The target is small ribosomal subunit protein bS20 from Candidatus Marinimicrobia.

Target sequence: MPVKKTIAKRIRQAEKSEQYNRHYKSMLKTSIKKVLAAQDKTTAEPLLRAATAVIDKVVTKGVIHRNKGANQKERIQRYFSKLS

Starting nanobody, numbered sequentially along the chain: DVQLVESGGGLVQPGGSLRLSCAASGRTSSIYAIGWFRQAPGKAREFVVAIEDSGSTSDAVSLEGRFTISRDNAKNTVYLQINSLRPEDTAVYYCASAVLFLYDPRNVEEYFDYWGQGTLVTVSS

Predicted complex (target, then binder):
């Protein structure tokens, strides 16, 4: 029965990992959405800092590749730079 | 917010082709990806294809390359070219937009925030 237990453990770990990743991806989406909804630099600046921290966290957790993280940082920084 | 309007649906013969349009308006600078979904009568809505801001595309493998997505950024419009139409392609086709899109075939729909009203494609039998 060791192979059957190993397979069951792998299934449980995959399900937990999917839920974990979904949580962080949702958090990331919300953070980016807040930056892109801001209409001036005063409002956007703390949101940009928070979203940058979330991007770094999800990269460190392995939820997204660091290149995807860098691209999202560039995206929100470019949006911020165009605000008044 | 983002508004999406689909057009181009209609009645077509098997083997025919159709081009659907998805026109975006509102806060279009927030759009990272546009995707197409379809819902056949009595079935769950399913993912067809999406295009990201970069031009990268992701498609459902089961569609056998018959569906091509393209984008005209100057018009804020995304197109879905459907070739070799079959009766099983009969569905309401929806476009949707996402602020973030990280393709995962298990969770595609969750990324899409804004949805059009849909356009009906009917392939005669």
């Amino acid at each position: 029965m060791p192979v059957k237990k190993t397979i069951a453990k792998r299934i449980r770990q995959a399900e937990k990992s999917e839920q974990y990743n979904r949580h962080y991806k949702s958090m990331l989406k919300t953070s980016i959405k807040k930056v892109l909804a801001a209409q001036d630099k005063t409002t956007a600046e703390p949101l940009l800092r928070a979203a940058t921290a979330v991007i770094d966290k999800v990269v460190t957790k392995g939820v997204i590749h660091r290149n995807k993280g860098a691209n999202q940082k560039e995206r929100i920084q470019r949006y911020f730079s165009k605000l008044s | 917010d983002v508004q999406l309007v689909e057009s181009g649906g209609g009645l077509v013969q098997p083997g025919g082709s159709l081009r659907l349009s998805c026109a975006a308006s509102g806060r279009t600078s927030s759009i990272y990806a546009i995707g197409w979904f379809r819902q056949a009568p009595g079935k769950a809505r399913e993912f067809v294809v999406a295009i990201e801001d970069s031009g990268s595309t992701s498609d459902a493998v089961s569609l056998e390359g018959r569906f091509t997505i393209s984008r005209d950024n100057a018009k804020n419009t995304v197109y879905l070219q459907i070739n070799s139409l079959r009766p099983e392609d009969t569905a309401v086709y929806y476009c949707a937009s996402a602020v973030l899109f990280l393709y995962d075939p298990r969770n595609v729909e969750e990324y899409f925030d804004y949805w059009g009203q849909g356009t009906l494609v009917t392939v005669s039998s």

All structures and binding effects here are inferred by computation, not observed in experiments.

## Mutant 1: D113→Y

For binding to the target, D113→Y is predicted to be detrimental. In the parent, meaning the best design so far, CDR3 residue D113 forms salt bridges with target K29 and K33. Tyrosine offers these lysines no negative charge, and the mutant cannot be placed reliably on the target.

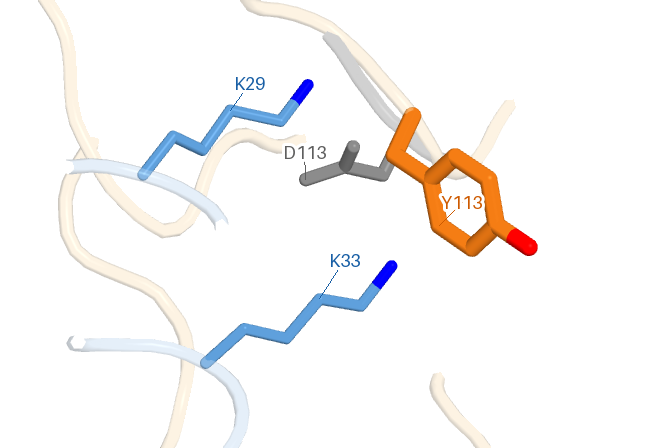
D113→Y laid onto the parent's pose near target K29 and K33, with the old side chain gray, the new one orange and target residues blue. The close-ups each come from a single predicted structure, whose polar contacts are dashed; the text counts only contacts that most of the models share.

## Mutant 2: D113→N

With D113→N in the sequence, expected affinity is lower. Asparagine keeps aspartate's size and can still hydrogen bond, yet no dependable pose emerges. This suggests that target K29 and K33 need the charge itself.

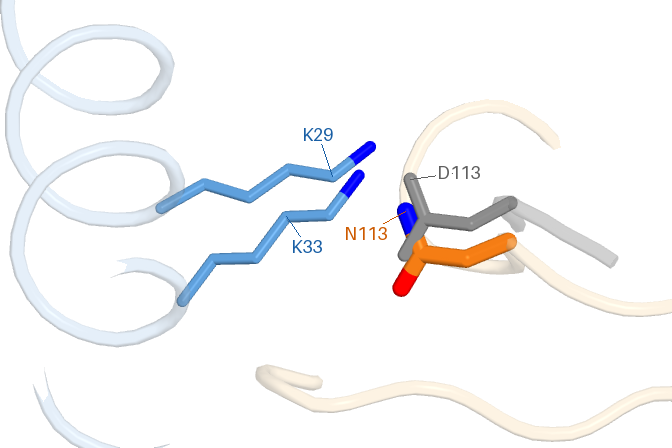
D113→N beside target K29 and K33.

## Mutant 3: D113→T

Swapped into the parent, D113→T impairs modelled binding. Threonine's short, neutral side chain cannot replace the salt bridges to the target lysines, and the binding mode is again uncertain.

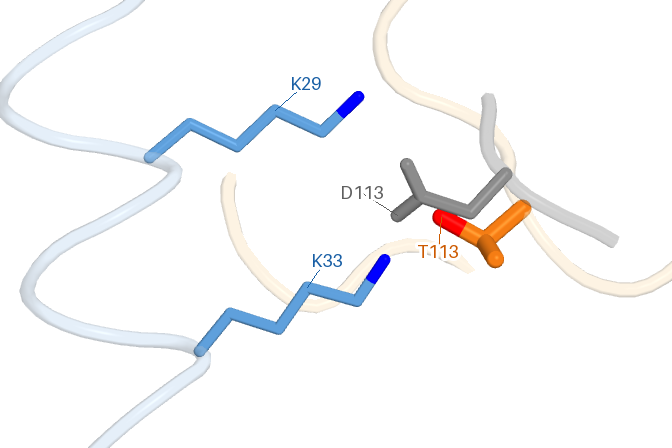
D113→T beside target K29 and K33.

## Mutant 4: I31→V and Y114→T

Together, I31→V and Y114→T bring no real change in predicted binding. In CDR1, valine only grazes target R75, as isoleucine does. In CDR3, threonine gives up the tyrosine's faint contact with target K33. Neither original side chain seems to contribute much, and the parent stays.

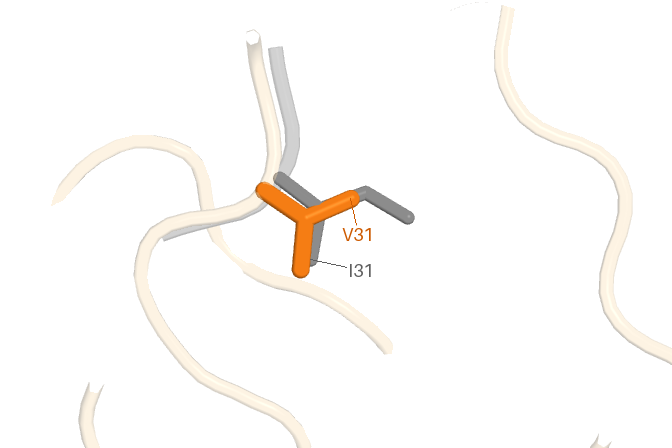
I31→V, with no target residue near enough to draw.

## Mutant 5: Y32→S and L102→A

With Y32→S and L102→A, computed binding deteriorates sharply. In the parent, Y32 in CDR1 rests against target R75, and L102 in CDR3 against target K25 and I64. Both substitutions remove packing surface, and no trustworthy pose remains. This mutant cannot tell us which is responsible.

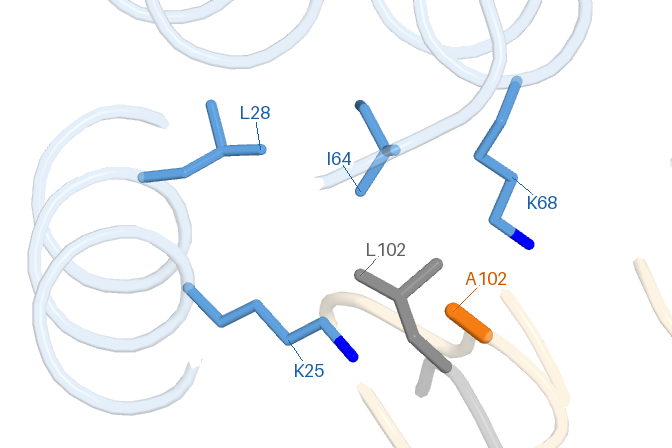
L102→A with target K25, L28, I64 and K68.

## Mutant 6: R106→K

The predicted effect of R106→K is neutral. Lysine keeps this CDR3 position positive and preserves its packing and salt bridge with target E18. Elsewhere, binder S30 leaves target L36 and binder E110 loses its salt bridge to target R22, at no evident net cost. The parent keeps R106.

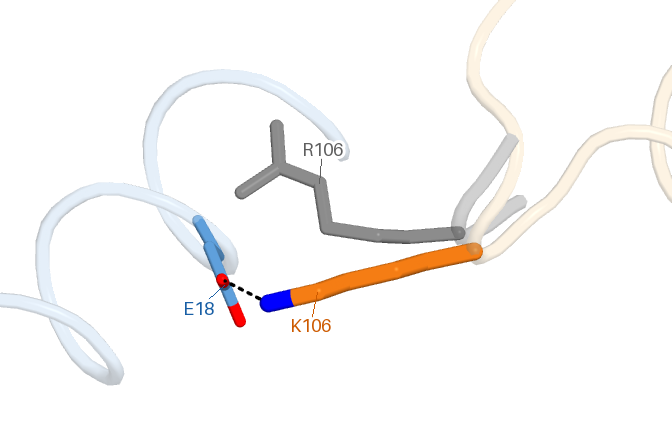
R106→K beside target E18.

## Mutant 7: Y114→D

As far as modelled binding goes, Y114→D is neutral and is not kept. An acid near target K33 might look attractive, but the aspartate makes no lasting contact, where tyrosine makes a marginal one. Negative charge apparently needs the right placement to help.

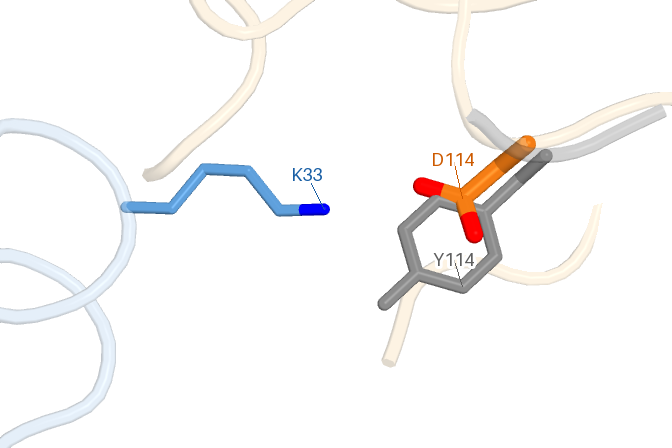
Y114→D near target K33.

## Mutant 8: D113→G

Once D113→G is in place, predicted affinity is much lower, and the pose is unresolved. Glycine removes the carboxylate that pairs with target K29 and K33. It may also loosen CDR3, which could explain a steeper drop than with tyrosine, asparagine or threonine.

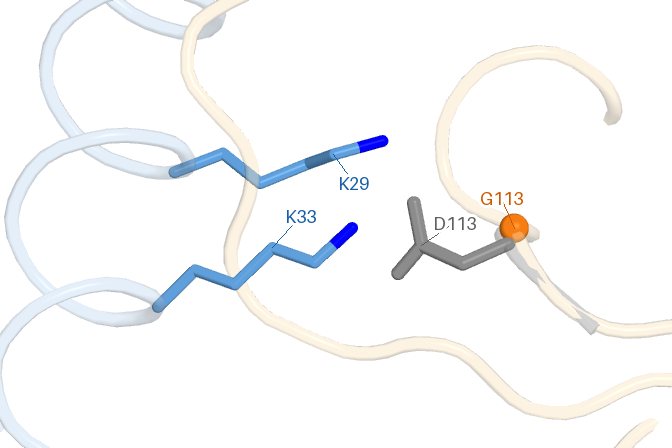
D113→G laid onto the parent's pose, with target K29 and K33.

## Mutant 9: Y114→G

Introducing Y114→G leaves expected binding about the same. The light touch on target K33 disappears, as it does with threonine and aspartate, so this side chain looks dispensable for binding. The starting design is still the parent.

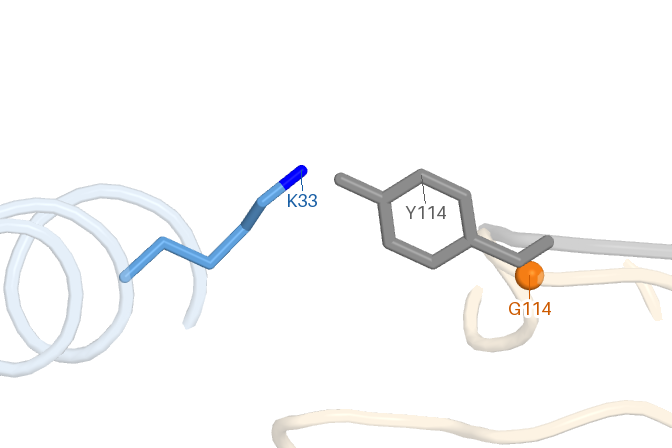
Y114→G near target K33.

## Mutant 10: Y32→G

Y32→G is a large predicted improvement on the parent. Glycine gives up most of the tyrosine's contact with target R75, but new contacts appear elsewhere. Binder S29 packs against target Y79, binder L100 reaches target I32, and the backbone of binder F101 hydrogen bonds to target K68.

Removing the ring, or freeing the backbone, may let the loops settle better against the target's helices. It also hints that mutant 5 suffers from L102→A, although serine is not glycine and that remains unproven. This mutant becomes the parent.

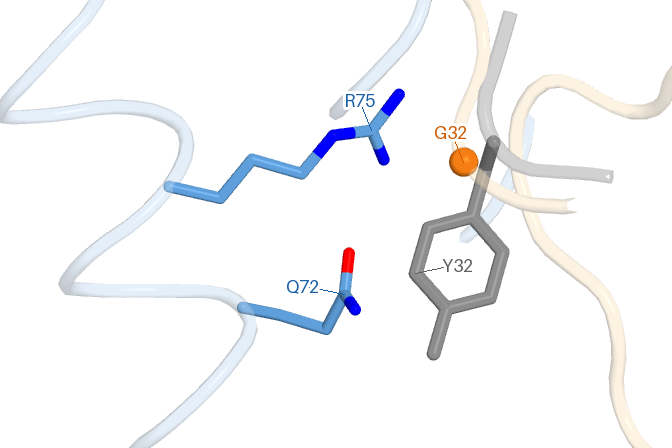
Y32→G with target Q72 and R75.

## Mutant 11: L100→F and F101→A

With L100→F and F101→A, modelled binding falls far below the parent's, and no convincing pose is found. Binder L100 normally nestles among target L28, K29, I32 and Q72, where a rigid ring may not fit. Binder F101 bonds to target K68 through its backbone, which alanine retains, but its ring could be supporting the loop. Either substitution could be at fault.

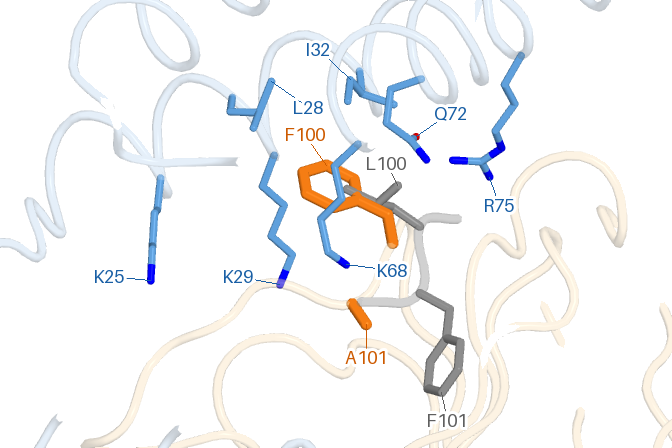
L100→F and F101→A with target residues including L28, K29, I32, K68 and Q72.

## Mutant 12: S30→D

The effect of S30→D on computed binding is neutral. This CDR1 residue hydrogen bonds to target R75 through its backbone, so aspartate does the same job, with no salt bridge appearing. Binder S29 gains a backbone bond to that arginine, while binder L102 loses target I64. The parent keeps S30.

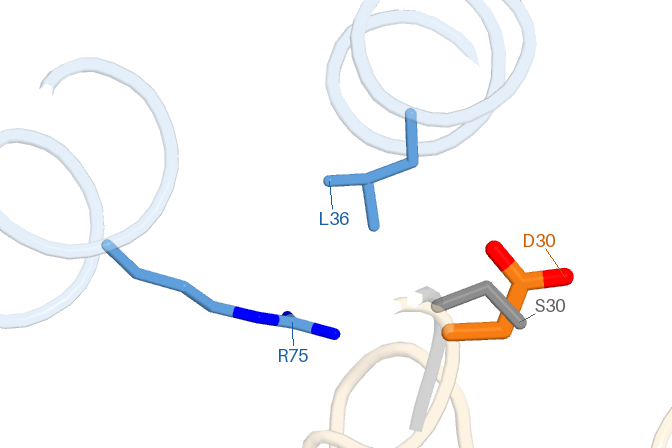
S30→D with target L36 and R75.

## Mutant 13: S30→K and D113→R

For binding, S30→K with D113→R is predicted to be strongly detrimental. In the parent, S30 bonds to target R75 and D113 pairs with target K29. Both substitutions put positive charge beside positive charge, and the mutant has no well-defined pose. The earlier results make D113→R a likely contributor, but the share of S30→K is unknown.

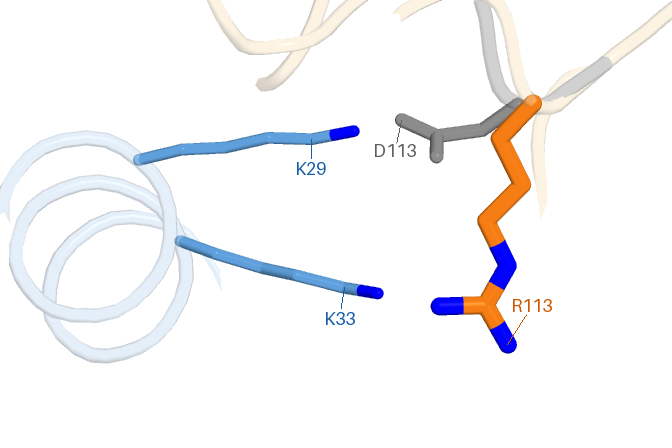
D113→R laid onto the parent's pose, with target K29 and K33.

## Mutant 14: D53→W and Y111→E

Once D53→W and Y111→E are both present, expected affinity is higher. In CDR2, D53 only brushes target R75, whereas tryptophan lies against target E74, R75 and R78. A broad aromatic ring suits the long chains and flat charged groups of arginines.

In CDR3, E111 keeps the tyrosine's backbone hydrogen bond to target K29 and adds negative charge near a basic surface. Binder F101 loses its bond to target K68. The new packing is the most visible gain, but neither substitution is tested alone, and both carry forward.

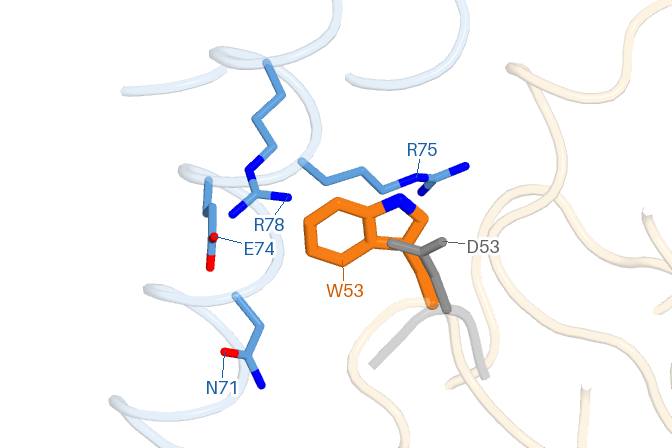
D53→W with target N71, E74, R75 and R78.

## Mutant 15: I31→Q and E52→Q

Swapped into the parent, I31→Q and E52→Q severely impair predicted binding. Binder Q31 goes well beyond isoleucine's light contact, packing against target L36 and Y79 and bonding to target R75 through its backbone. However, its CDR1 neighbors R27, S29 and S30 lose their respective contacts with those same residues.

In CDR2, neutral Q52 forfeits the glutamate's salt bridge to target K68. New contacts from binder V99 to target K29 and from binder L102 to target K68 do not compensate. The lost charge pair, the rearranged CDR1 or both could explain the drop.

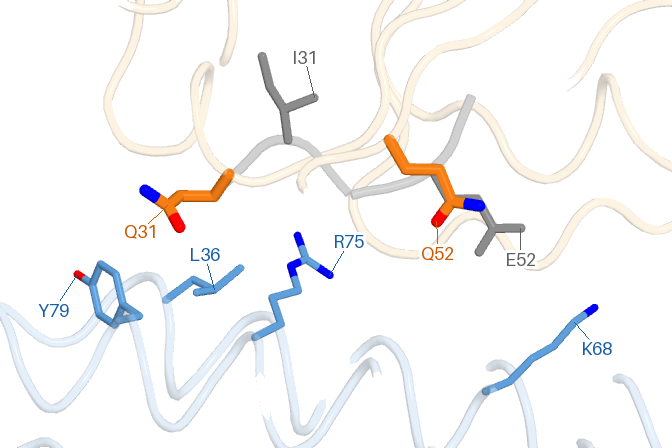
I31→Q and E52→Q with target L36, K68, R75 and Y79.

## Mutant 16: S54→D and P105→R

S54→D with P105→R is a computed improvement on the parent. In CDR2, aspartate turns serine's simple packing against target N71 into a hydrogen bond, a good match for that amide. Binder W53 now also packs and bonds there, and binder V99 gains target K29.

Meanwhile, binder R27 loses its bond to target L36, binder L100 leaves target I32, and binder R106 loses its salt bridge to target E18. Position 105 in CDR3 makes no stable contact as proline or arginine. The bonding around target N71 is a plausible cause, but an indirect effect of R105 cannot be excluded. Both substitutions join the parent.

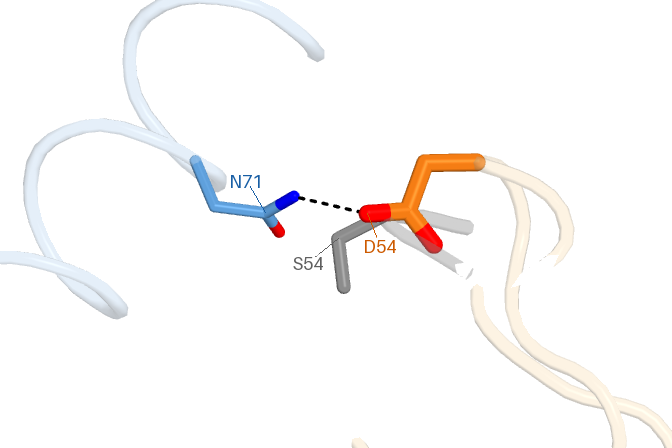
S54→D beside target N71.

## Mutant 17: E110→D

With E110→D, modelled binding holds steady. The shorter acid in CDR3 loses the salt bridge to target R22 and finds no other partner. As in mutant 6, that pairing appears expendable. The parent keeps E110.

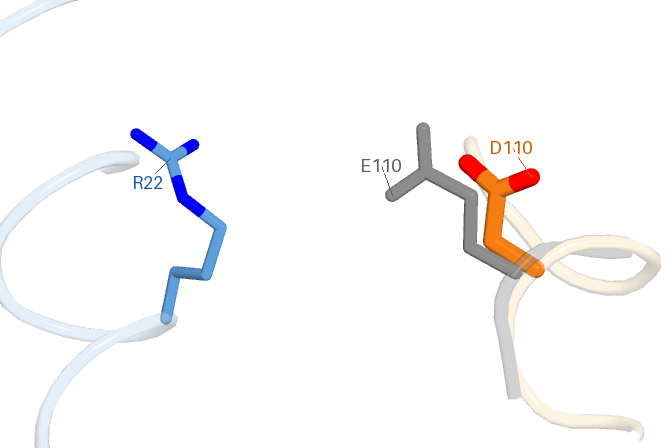
E110→D near target R22.

## The resulting design

The best design is mutant 16, carrying Y32→G, D53→W, S54→D, P105→R and Y111→E. It is predicted to bind far better than the starting nanobody, and its modelled interface is well defined.

Final sequence: DVQLVESGGGLVQPGGSLRLSCAASGRTSSIGAIGWFRQAPGKAREFVVAIEWDGSTSDAVSLEGRFTISRDNAKNTVYLQINSLRPEDTAVYYCASAVLFLYDRRNVEEEFDYWGQGTLVTVSS

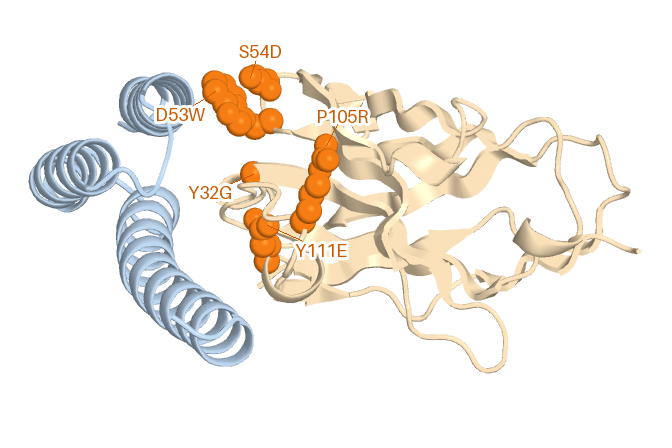
The whole final complex, with the target pale blue, the binder pale orange and side chains that differ from the start as orange spheres.

## What this target wants

On this basic, helical surface, the predictions favor well-placed acids. The clearest case is binder D113 against target K29, where every replacement tried weakens predicted binding. Binder E52 pairs with target K68 and is worth keeping, though it is never changed alone. Binder D104 also pairs with target K25 in the final model, but is untested.

For packing, the models favor aliphatic residues in CDR3: V99 against target K29 and K33, L100 against target L28, K29 and Q72, and L102 against target K25, I64 and K68. In CDR2, the favored combination has an aromatic W53 across target E74, R75 and R78, and a hydrogen-bonding D54 at target N71. In CDR1, glycine is strongly preferred to tyrosine at position 32, with S29 against target Y79 and the S30 backbone bonded to target R75.

Binder position 114 tolerates varied side chains, and positions 106 and 110 accept conservative swaps. The predictions argue against neutralizing D113 and, less directly, against placing positive side chains beside the target's lysines and arginines or disturbing binder residues 100 to 102.